# Side-chain changes in a minibinder against a germin-like protein

## The starting interface

The target is a germin-like protein from Pentapetalae, possibly a single domain of it.

Target sequence: MAEFPALNGQSVSYAVLQYPAGSVNPPHTHPRSAELLFLVDGSLEVGFVDTTNKLFTQKLQVGDLFVFPKGLIHYQYNSDAKNSAIAVSAFGSANAGTLSIPNTVFTTGIDDGILAKSFKTDVATIQAIKAGLAPKA

Starting binder, 66 residues: GRNYTFSYDPNNNEVTVRVRGISFIYRILGEVSIEEIVDTMVALVGDDSPEFRARLLAFARREIER

Computed backbone of the complex, before any changes:
Amino acid sequence: MAEFPALNGQSVSYAVLQYPAGSVNPPHTHPRSAELLFLVDGSLEVGFVDTTNKLFTQKLQVGDLFVFPKGLIHYQYNSDAKNSAIAVSAFGSANAGTLSIPNTVFTTGIDDGILAKSFKTDVATIQAIKAGLAPKA
Amino acid sequence: GRNYTFSYDPNNNEVTVRVRGISFIYRILGEVSIEEIVDTMVALVGDDSPEFRARLLAFARREIER
């Protein structure tokens, strides 16, 4: 069992994402690292929002690379109704972290009234969103 | 044998194998079988030994299928 000494102390991680037809990896952030995504199969629509609230989007085809800046909200969407997509991502951290916006905002116990004020809507709308995100049996 | 660490994050539906100072992550975005999860991680990690596969399968059945 030989190990390459150059890998000792390296802080990297790799992720694979398989996107079923029509699926989305919802808005999320990686607080501790940028993400370098490489599209292996299919096609993918990606985007991120920068600190000036500007949305940057790109359609990717096989062989394309895309960088999601550290900490920025981003997503991937497979708009193909029939075919899946596969991507591999590298991170410059062994633990980049993942904070999913739908989960963290709506399924962690933040009060309905606080969310209603934050989204400038009513409690009934917040409750409907939470219900839609709840696990099914 | 190698020192593999397995973990599962149910909040993000992520399976992680850590080995050789590297984290290999599979983020599950749809319905996949335990066998598909194991096959994907075996390919991602690059270890097709029966021992690794058996340990990962046992972990996945215990932590993900439940």

The structures and effects reported here are computed predictions, and none has been verified by measurement.

The binder's third strand lies alongside a target strand, forming backbone hydrogen bonds with target Val12, Tyr14 and Val16. Binder Asn12 and Glu14 hydrogen-bond to target Thr98, while Leu44, on the binder's first helix, rests against target Val16. Each variant is built on the current lead, initially this design, and compared with it.

## The paired strand and adjacent helix

E14N/Y26H in the binder is expected to lower affinity for the target. Binder Glu14 hydrogen-bonds to target Thr98, and binder Tyr26 lies against target Val16 and Gln18, hydrogen-bonding to the latter. The shorter replacements may not reach these partners, although the variant has no reliable modelled placement to confirm this.

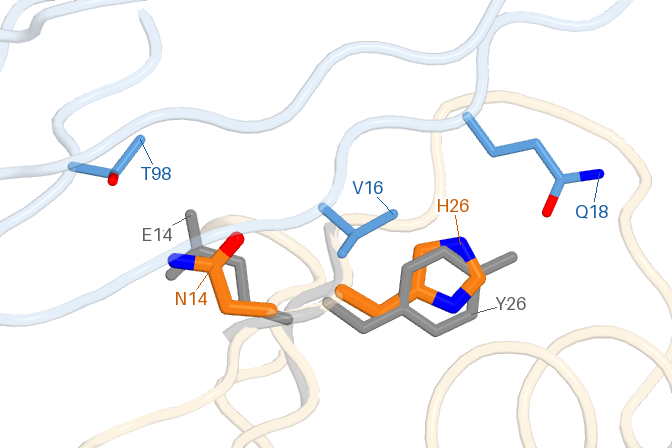
Y26H and E14N near target Val16, Gln18 and Thr98, with old side chains in gray, new ones in orange and target residues in blue. The close-ups each come from a single predicted structure, whose polar contacts are dashed; the discussion ignores those that don't recur across predictions.

The I25V/L44K variant is predicted to bind less tightly than the current lead, and its position on the target is uncertain. Valine trims the side chain facing target Ala15, and lysine brings a charge to the nonpolar contact with target Val16. Either could be costly.

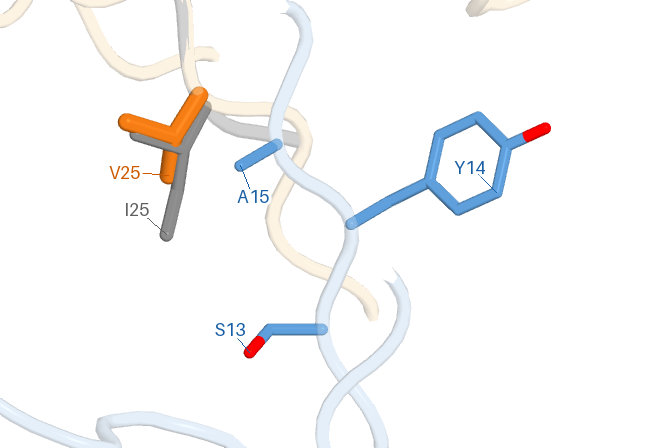
I25V beside target Ser13, Tyr14 and Ala15.

For G1A/L44F, computed binding is essentially unchanged. Binder position 1 makes no lasting contact in either form. Phe44 extends the helix's contact from target Val16 to Tyr14, Ala15 and Val88, so this patch appears to accept a larger hydrophobic group without clear benefit.

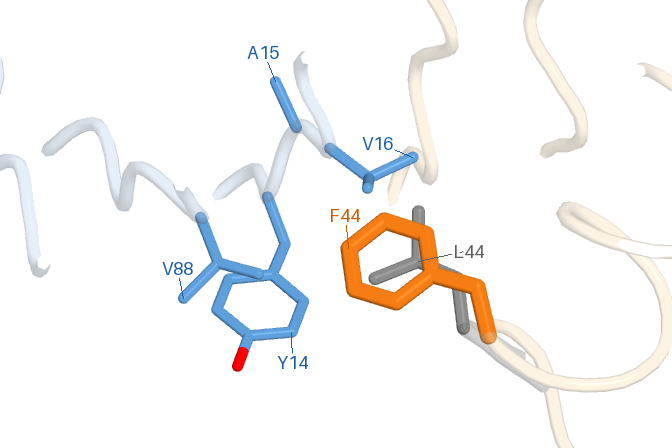
L44F with target Tyr14, Ala15, Val16 and Val88.

Variant I25V/R27S has a predicted affinity similar to the current lead's. Both binder positions keep their backbone hydrogen bonds, although Ser27 loses arginine's contact with target Asn25, and binder Asn11 loses its bond to target Asn103. Valine is tolerated here, which casts suspicion on lysine in I25V/L44K. The starting design remains the lead.

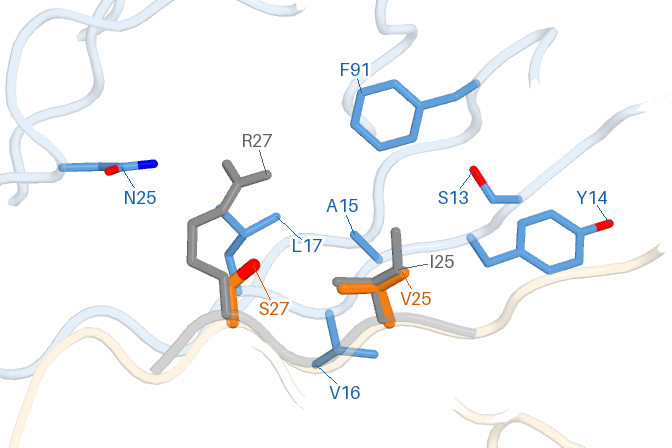
R27S and I25V near target Ala15, Val16, Leu17 and Asn25.

## The loop at position 21 and neighbouring strands

With the current lead as the baseline, G21M leaves modelled affinity about level. Glycine in this binder loop only grazes target Gln10 and Val12, whereas methionine lies against Leu7 and Gln10 and forms a backbone hydrogen bond with Val12. The added contacts bring no evident gain, and the variant is set aside.

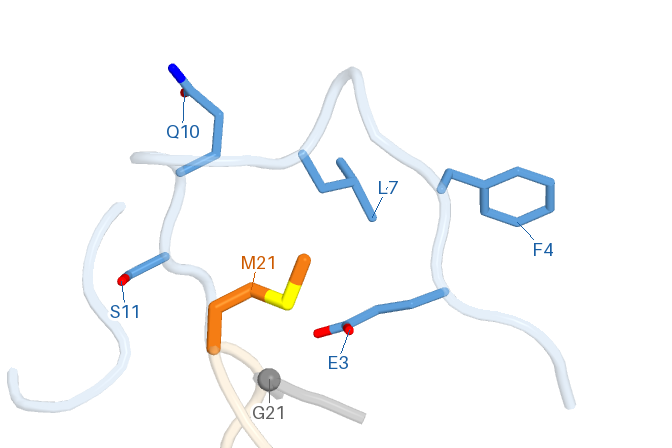
G21M near target Leu7, Gln10 and Ser11.

Carrying E14R/R18Y/F24Q, the binder is predicted to be impaired in binding and has no well-defined placement. The changes reverse the charge beside target Thr98, introduce a ring near target Ala94 and replace the aromatic group against target Tyr14 with a polar one. Their individual effects cannot be separated.

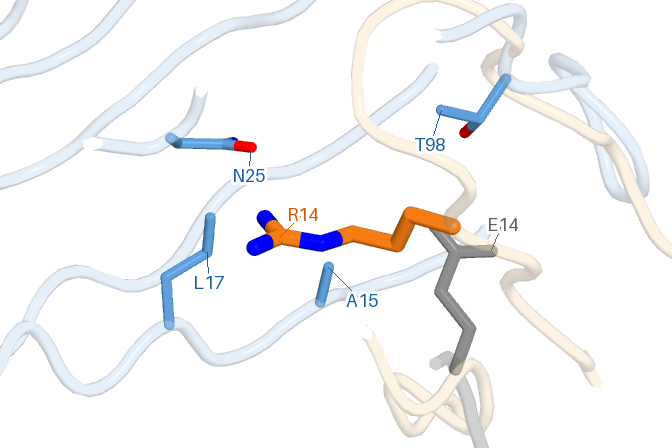
E14R laid onto the earlier design's pose, near target Leu17, Asn25 and Thr98.

G21M/Y26F/R27K is expected to raise affinity substantially, and becomes the current lead. Binder Met21 again bonds to the backbone of target Val12. Phe26 stays against target Val16 and Gln18 but gives up the hydroxyl's hydrogen bond, while Lys27 keeps target Val16 and Leu17 and loses Asn25. These contacts do not explain the gain. Because G21M alone is neutral, at least one of the other changes appears necessary.

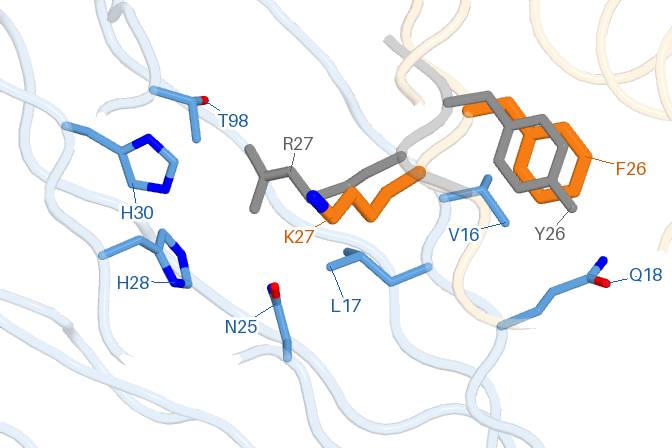
R27K and Y26F with target Val16, Leu17, Gln18 and Asn25.

## Contacts around target Ala94 and Thr98

The S23G/L44M variant is predicted to bind far less tightly than the current lead, with no dependable docked arrangement. Binder Ser23 pairs with the target backbone at Val12 and Tyr14 and also hydrogen-bonds to Ala94. Glycine removes its side chain and may loosen the strand. Methionine keeps position 44 hydrophobic, but neither change is isolated.

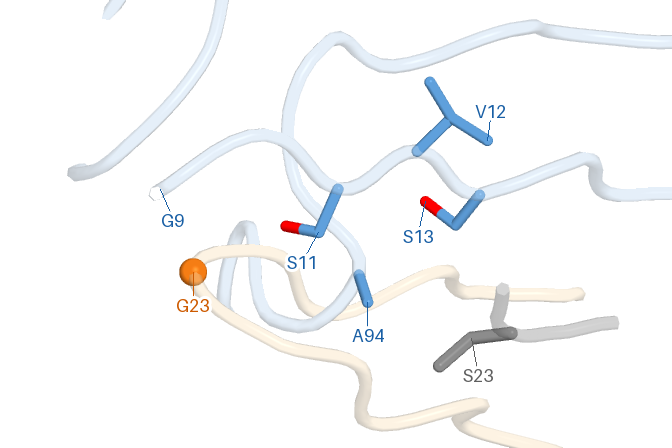
S23G laid onto the earlier design's pose, near target Val12, Ser13 and Ala94.

For N11Y/N12Q/F26W, computed binding is sharply weakened and the placement is unresolved. Binder Asn11 skims target Asn103, Asn12 bonds to the backbone of target Thr98, and Phe26 covers target Val16 and Gln18. Every replacement is larger, so crowding is a possible cause.

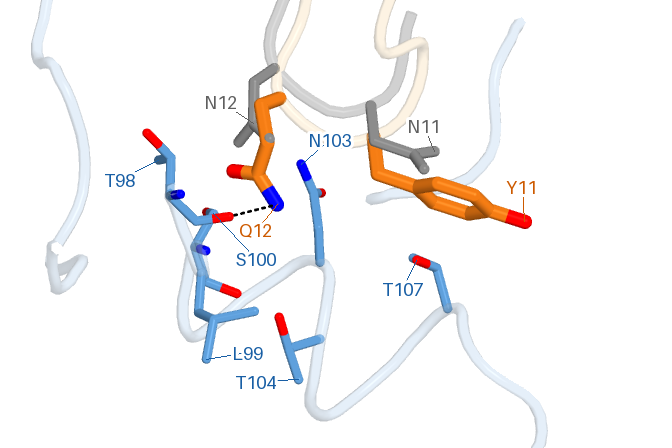
N12Q and N11Y near target Thr98, Ser100 and Asn103.

Variant S23G/E36T has a much lower predicted affinity than the current lead and finds no consistent position. Glu36, on the binder's first helix, is only marginally in contact with target Gln18. The recurrence of S23G suggests that losing the serine matters, although threonine could also unsettle the helix.

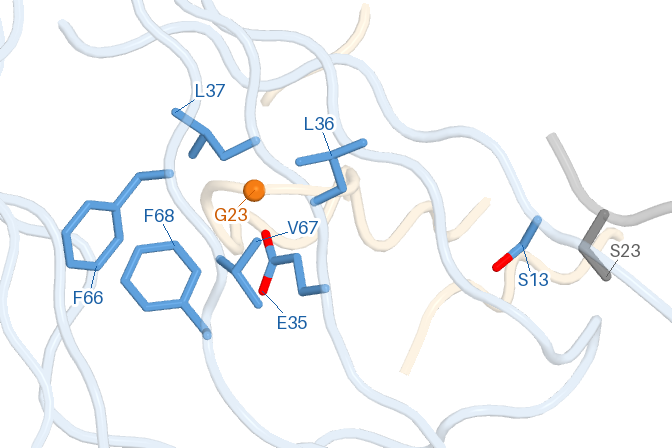
S23G laid onto the earlier design's pose, with target Ser13, Leu36 and Phe66 among the residues drawn.

## The ends of the paired strand

Against the current lead, I28P raises modelled affinity, and it is carried forward. Isoleucine at this strand end has no persistent target contact, and proline only brushes target Gln18. However, binder Lys27 and Leu29 both gain backbone hydrogen bonds to Gln18. Proline's ring restricts the backbone and probably holds these neighbours in a shape that extends the pairing.

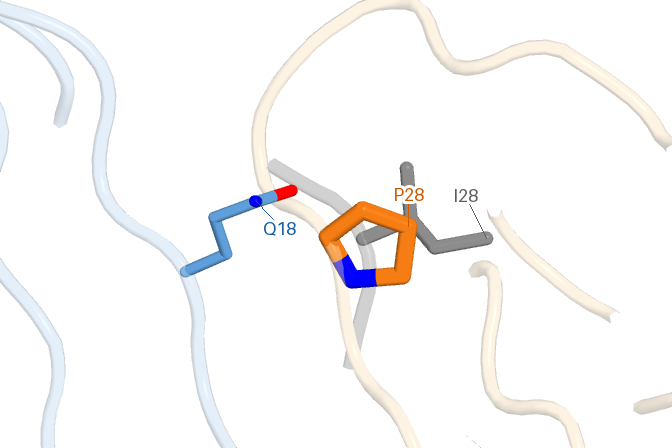
I28P beside target Gln18.

Carrying R20D/S23G/R55E, the binder is predicted to be severely impaired, and its placement is unreliable. Aspartate puts a negative charge near target Glu3, which binder Arg20 lightly contacts, while Arg55 has no regular target partner. Repulsion is plausible, but the variant also removes Ser23 and its bond to target Ala94.

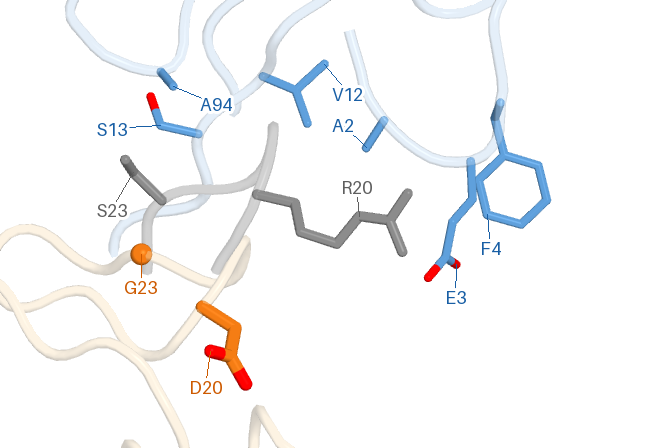
S23G and R20D laid onto the earlier design's pose, near target Glu3, Ser13 and Ala94.

M21F/F24W/E36R is expected to lower affinity. Binder Phe21 retains methionine's contacts with target Leu7, Ser11 and Val12, and Trp24 meets target Tyr14 more fully. In the current lead, binder Glu36 hydrogen-bonds to target Gln18, which arginine hardly reaches. That lost bond may contribute, as may the added aromatic bulk.

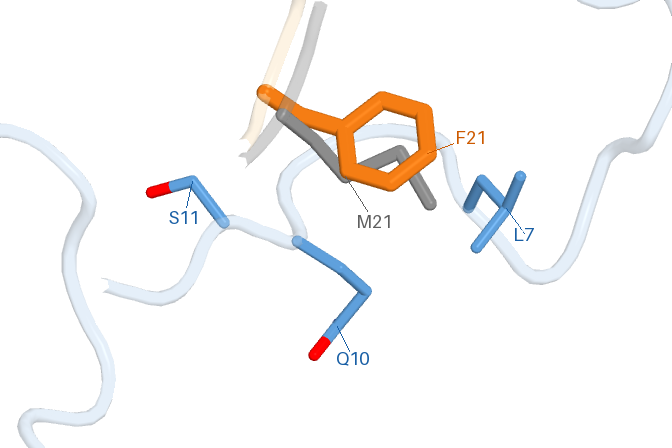
M21F with target Leu7, Gln10 and Ser11.

The I22L/K27Q variant is predicted to bind much less tightly than the current lead. Binder Leu22 still meets target Val12, and Gln27 keeps the bonds to target Val16 and Gln18 and the contact with Leu17. The contacts therefore offer no explanation. Charge at position 27 is not clearly required either, since the earlier variant with serine there holds level.

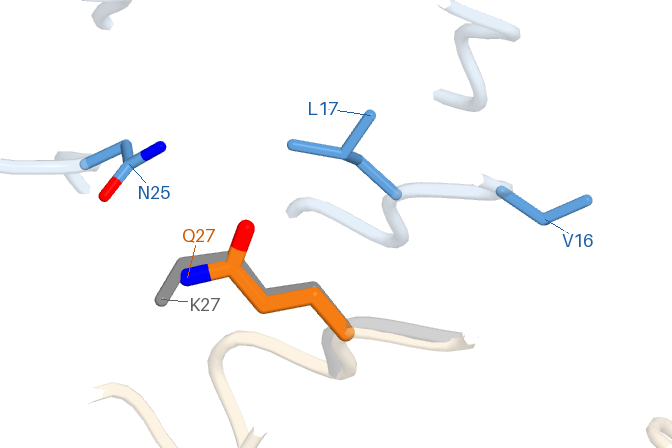
K27Q near target Val16, Leu17 and Asn25.

For N11K/I22V/E36W, computed binding is greatly weakened, with no settled arrangement on the target. Lysine adds charge near target Asn103, valine shortens the side chain against target Val12, and tryptophan replaces the carboxylate that bonds to target Gln18. Any of these could contribute.

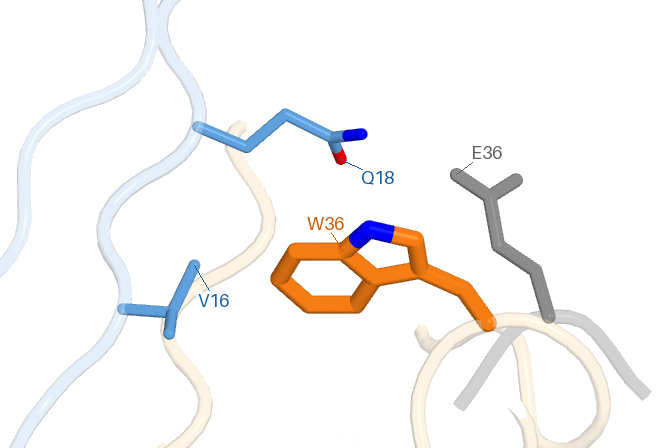
E36W laid onto the earlier design's pose, near target Val16 and Gln18.

## The surface from target Tyr14 to Tyr19

Variant I25L has a far lower predicted affinity than the current lead and cannot be placed reliably. Binder Ile25 sits against target Ala15 and pairs with the backbone of Tyr14 and Val16. Leucine is the same size but branches farther from the backbone. Given the tolerance for valine in I25V/R27S, the site seems to prefer beta-branched side chains, which favor strand geometry.

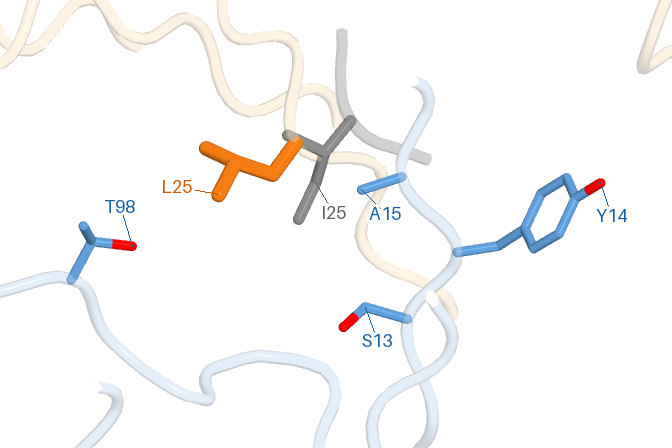
I25L laid onto the earlier design's pose, near target Ser13, Tyr14 and Ala15.

Relative to the current lead, L44M/E65F raises modelled affinity, and both changes are retained. Binder Met44 adds target Ala15 to leucine's contacts with Tyr14 and Val16, while position 65 has no sustained contact before or after. Flexible methionine may fit this patch well, but the changes are not separated, and phenylalanine's broader contact at position 44 brought no gain. The result also points toward glycine as the liability in S23G/L44M.

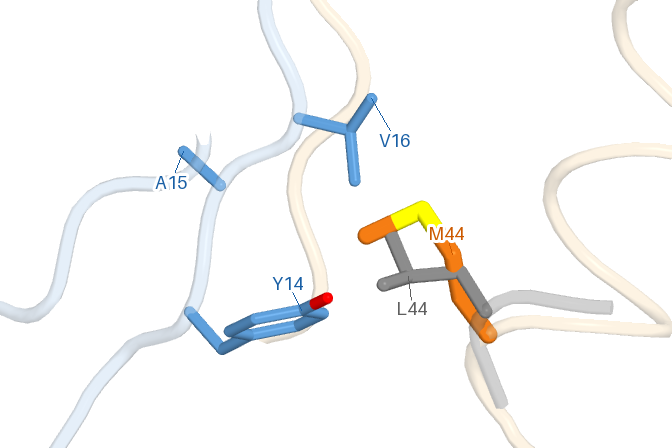
L44M against target Tyr14, Ala15 and Val16.

Carrying L29P, the binder is predicted to be heavily impaired and lacks a trustworthy placement, so the lead stands. Binder Leu29 forms a backbone hydrogen bond with target Gln18 and lies against Tyr19 and Asn25. Proline has no amide hydrogen to donate and a shorter reach, so it probably disrupts both the pairing and the side-chain contacts.

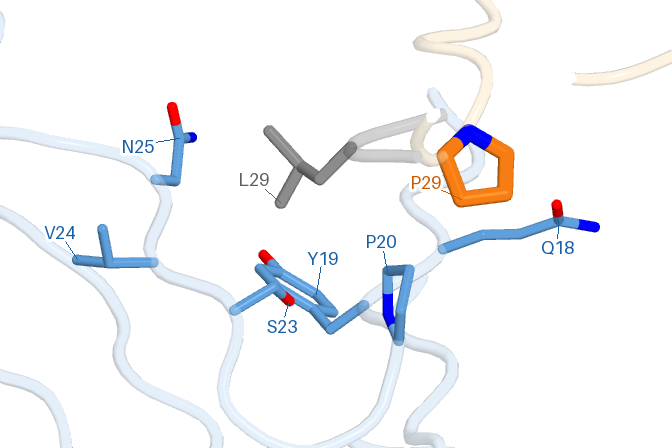
L29P laid onto the earlier design's pose, near target Gln18, Tyr19 and Asn25.

## The resulting interface

The best design carries G21M/Y26F/R27K/I28P/L44M/E65F. Its predicted binding is far better than that of the starting design, and its interface is modelled with confidence.

Final binder sequence: GRNYTFSYDPNNNEVTVRVRMISFIFKPLGEVSIEEIVDTMVAMVGDDSPEFRARLLAFARREIFR

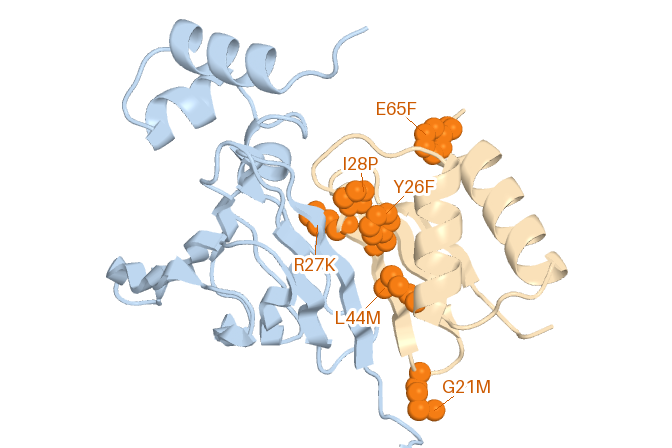
The whole final complex, with the target in pale blue, the binder in pale orange and side chains that differ from the start as orange spheres.

## What the target favors

The predictions favor a binder strand that pairs with the target backbone at Val12, Tyr14, Val16 and Gln18, through binder positions 21, 23, 25, 27 and 29. They favor a beta-branched residue at 25, proline at 28 and leucine at 29. Serine at 23, which also bonds to target Ala94, appears worth keeping. Met21, Phe26 and Lys27 are favored as a set, and position 44 suits a hydrophobic side chain over target Tyr14 to Val16.

The best model also retains binder Ile22 against target Val12, Asn12 and Glu14 bonded to target Thr98, and Arg20 in a salt bridge with target Glu3, although none is tested alone.

The clearest changes to avoid are I25L and L29P, each predicted to be very damaging by itself. Glycine at 23, lysine at 44 and replacements of Glu36 are suspect, but occur only alongside other changes. Overall, the predictions favor preserving the geometry of the paired strand, since added side-chain contact does not reliably improve the outcome.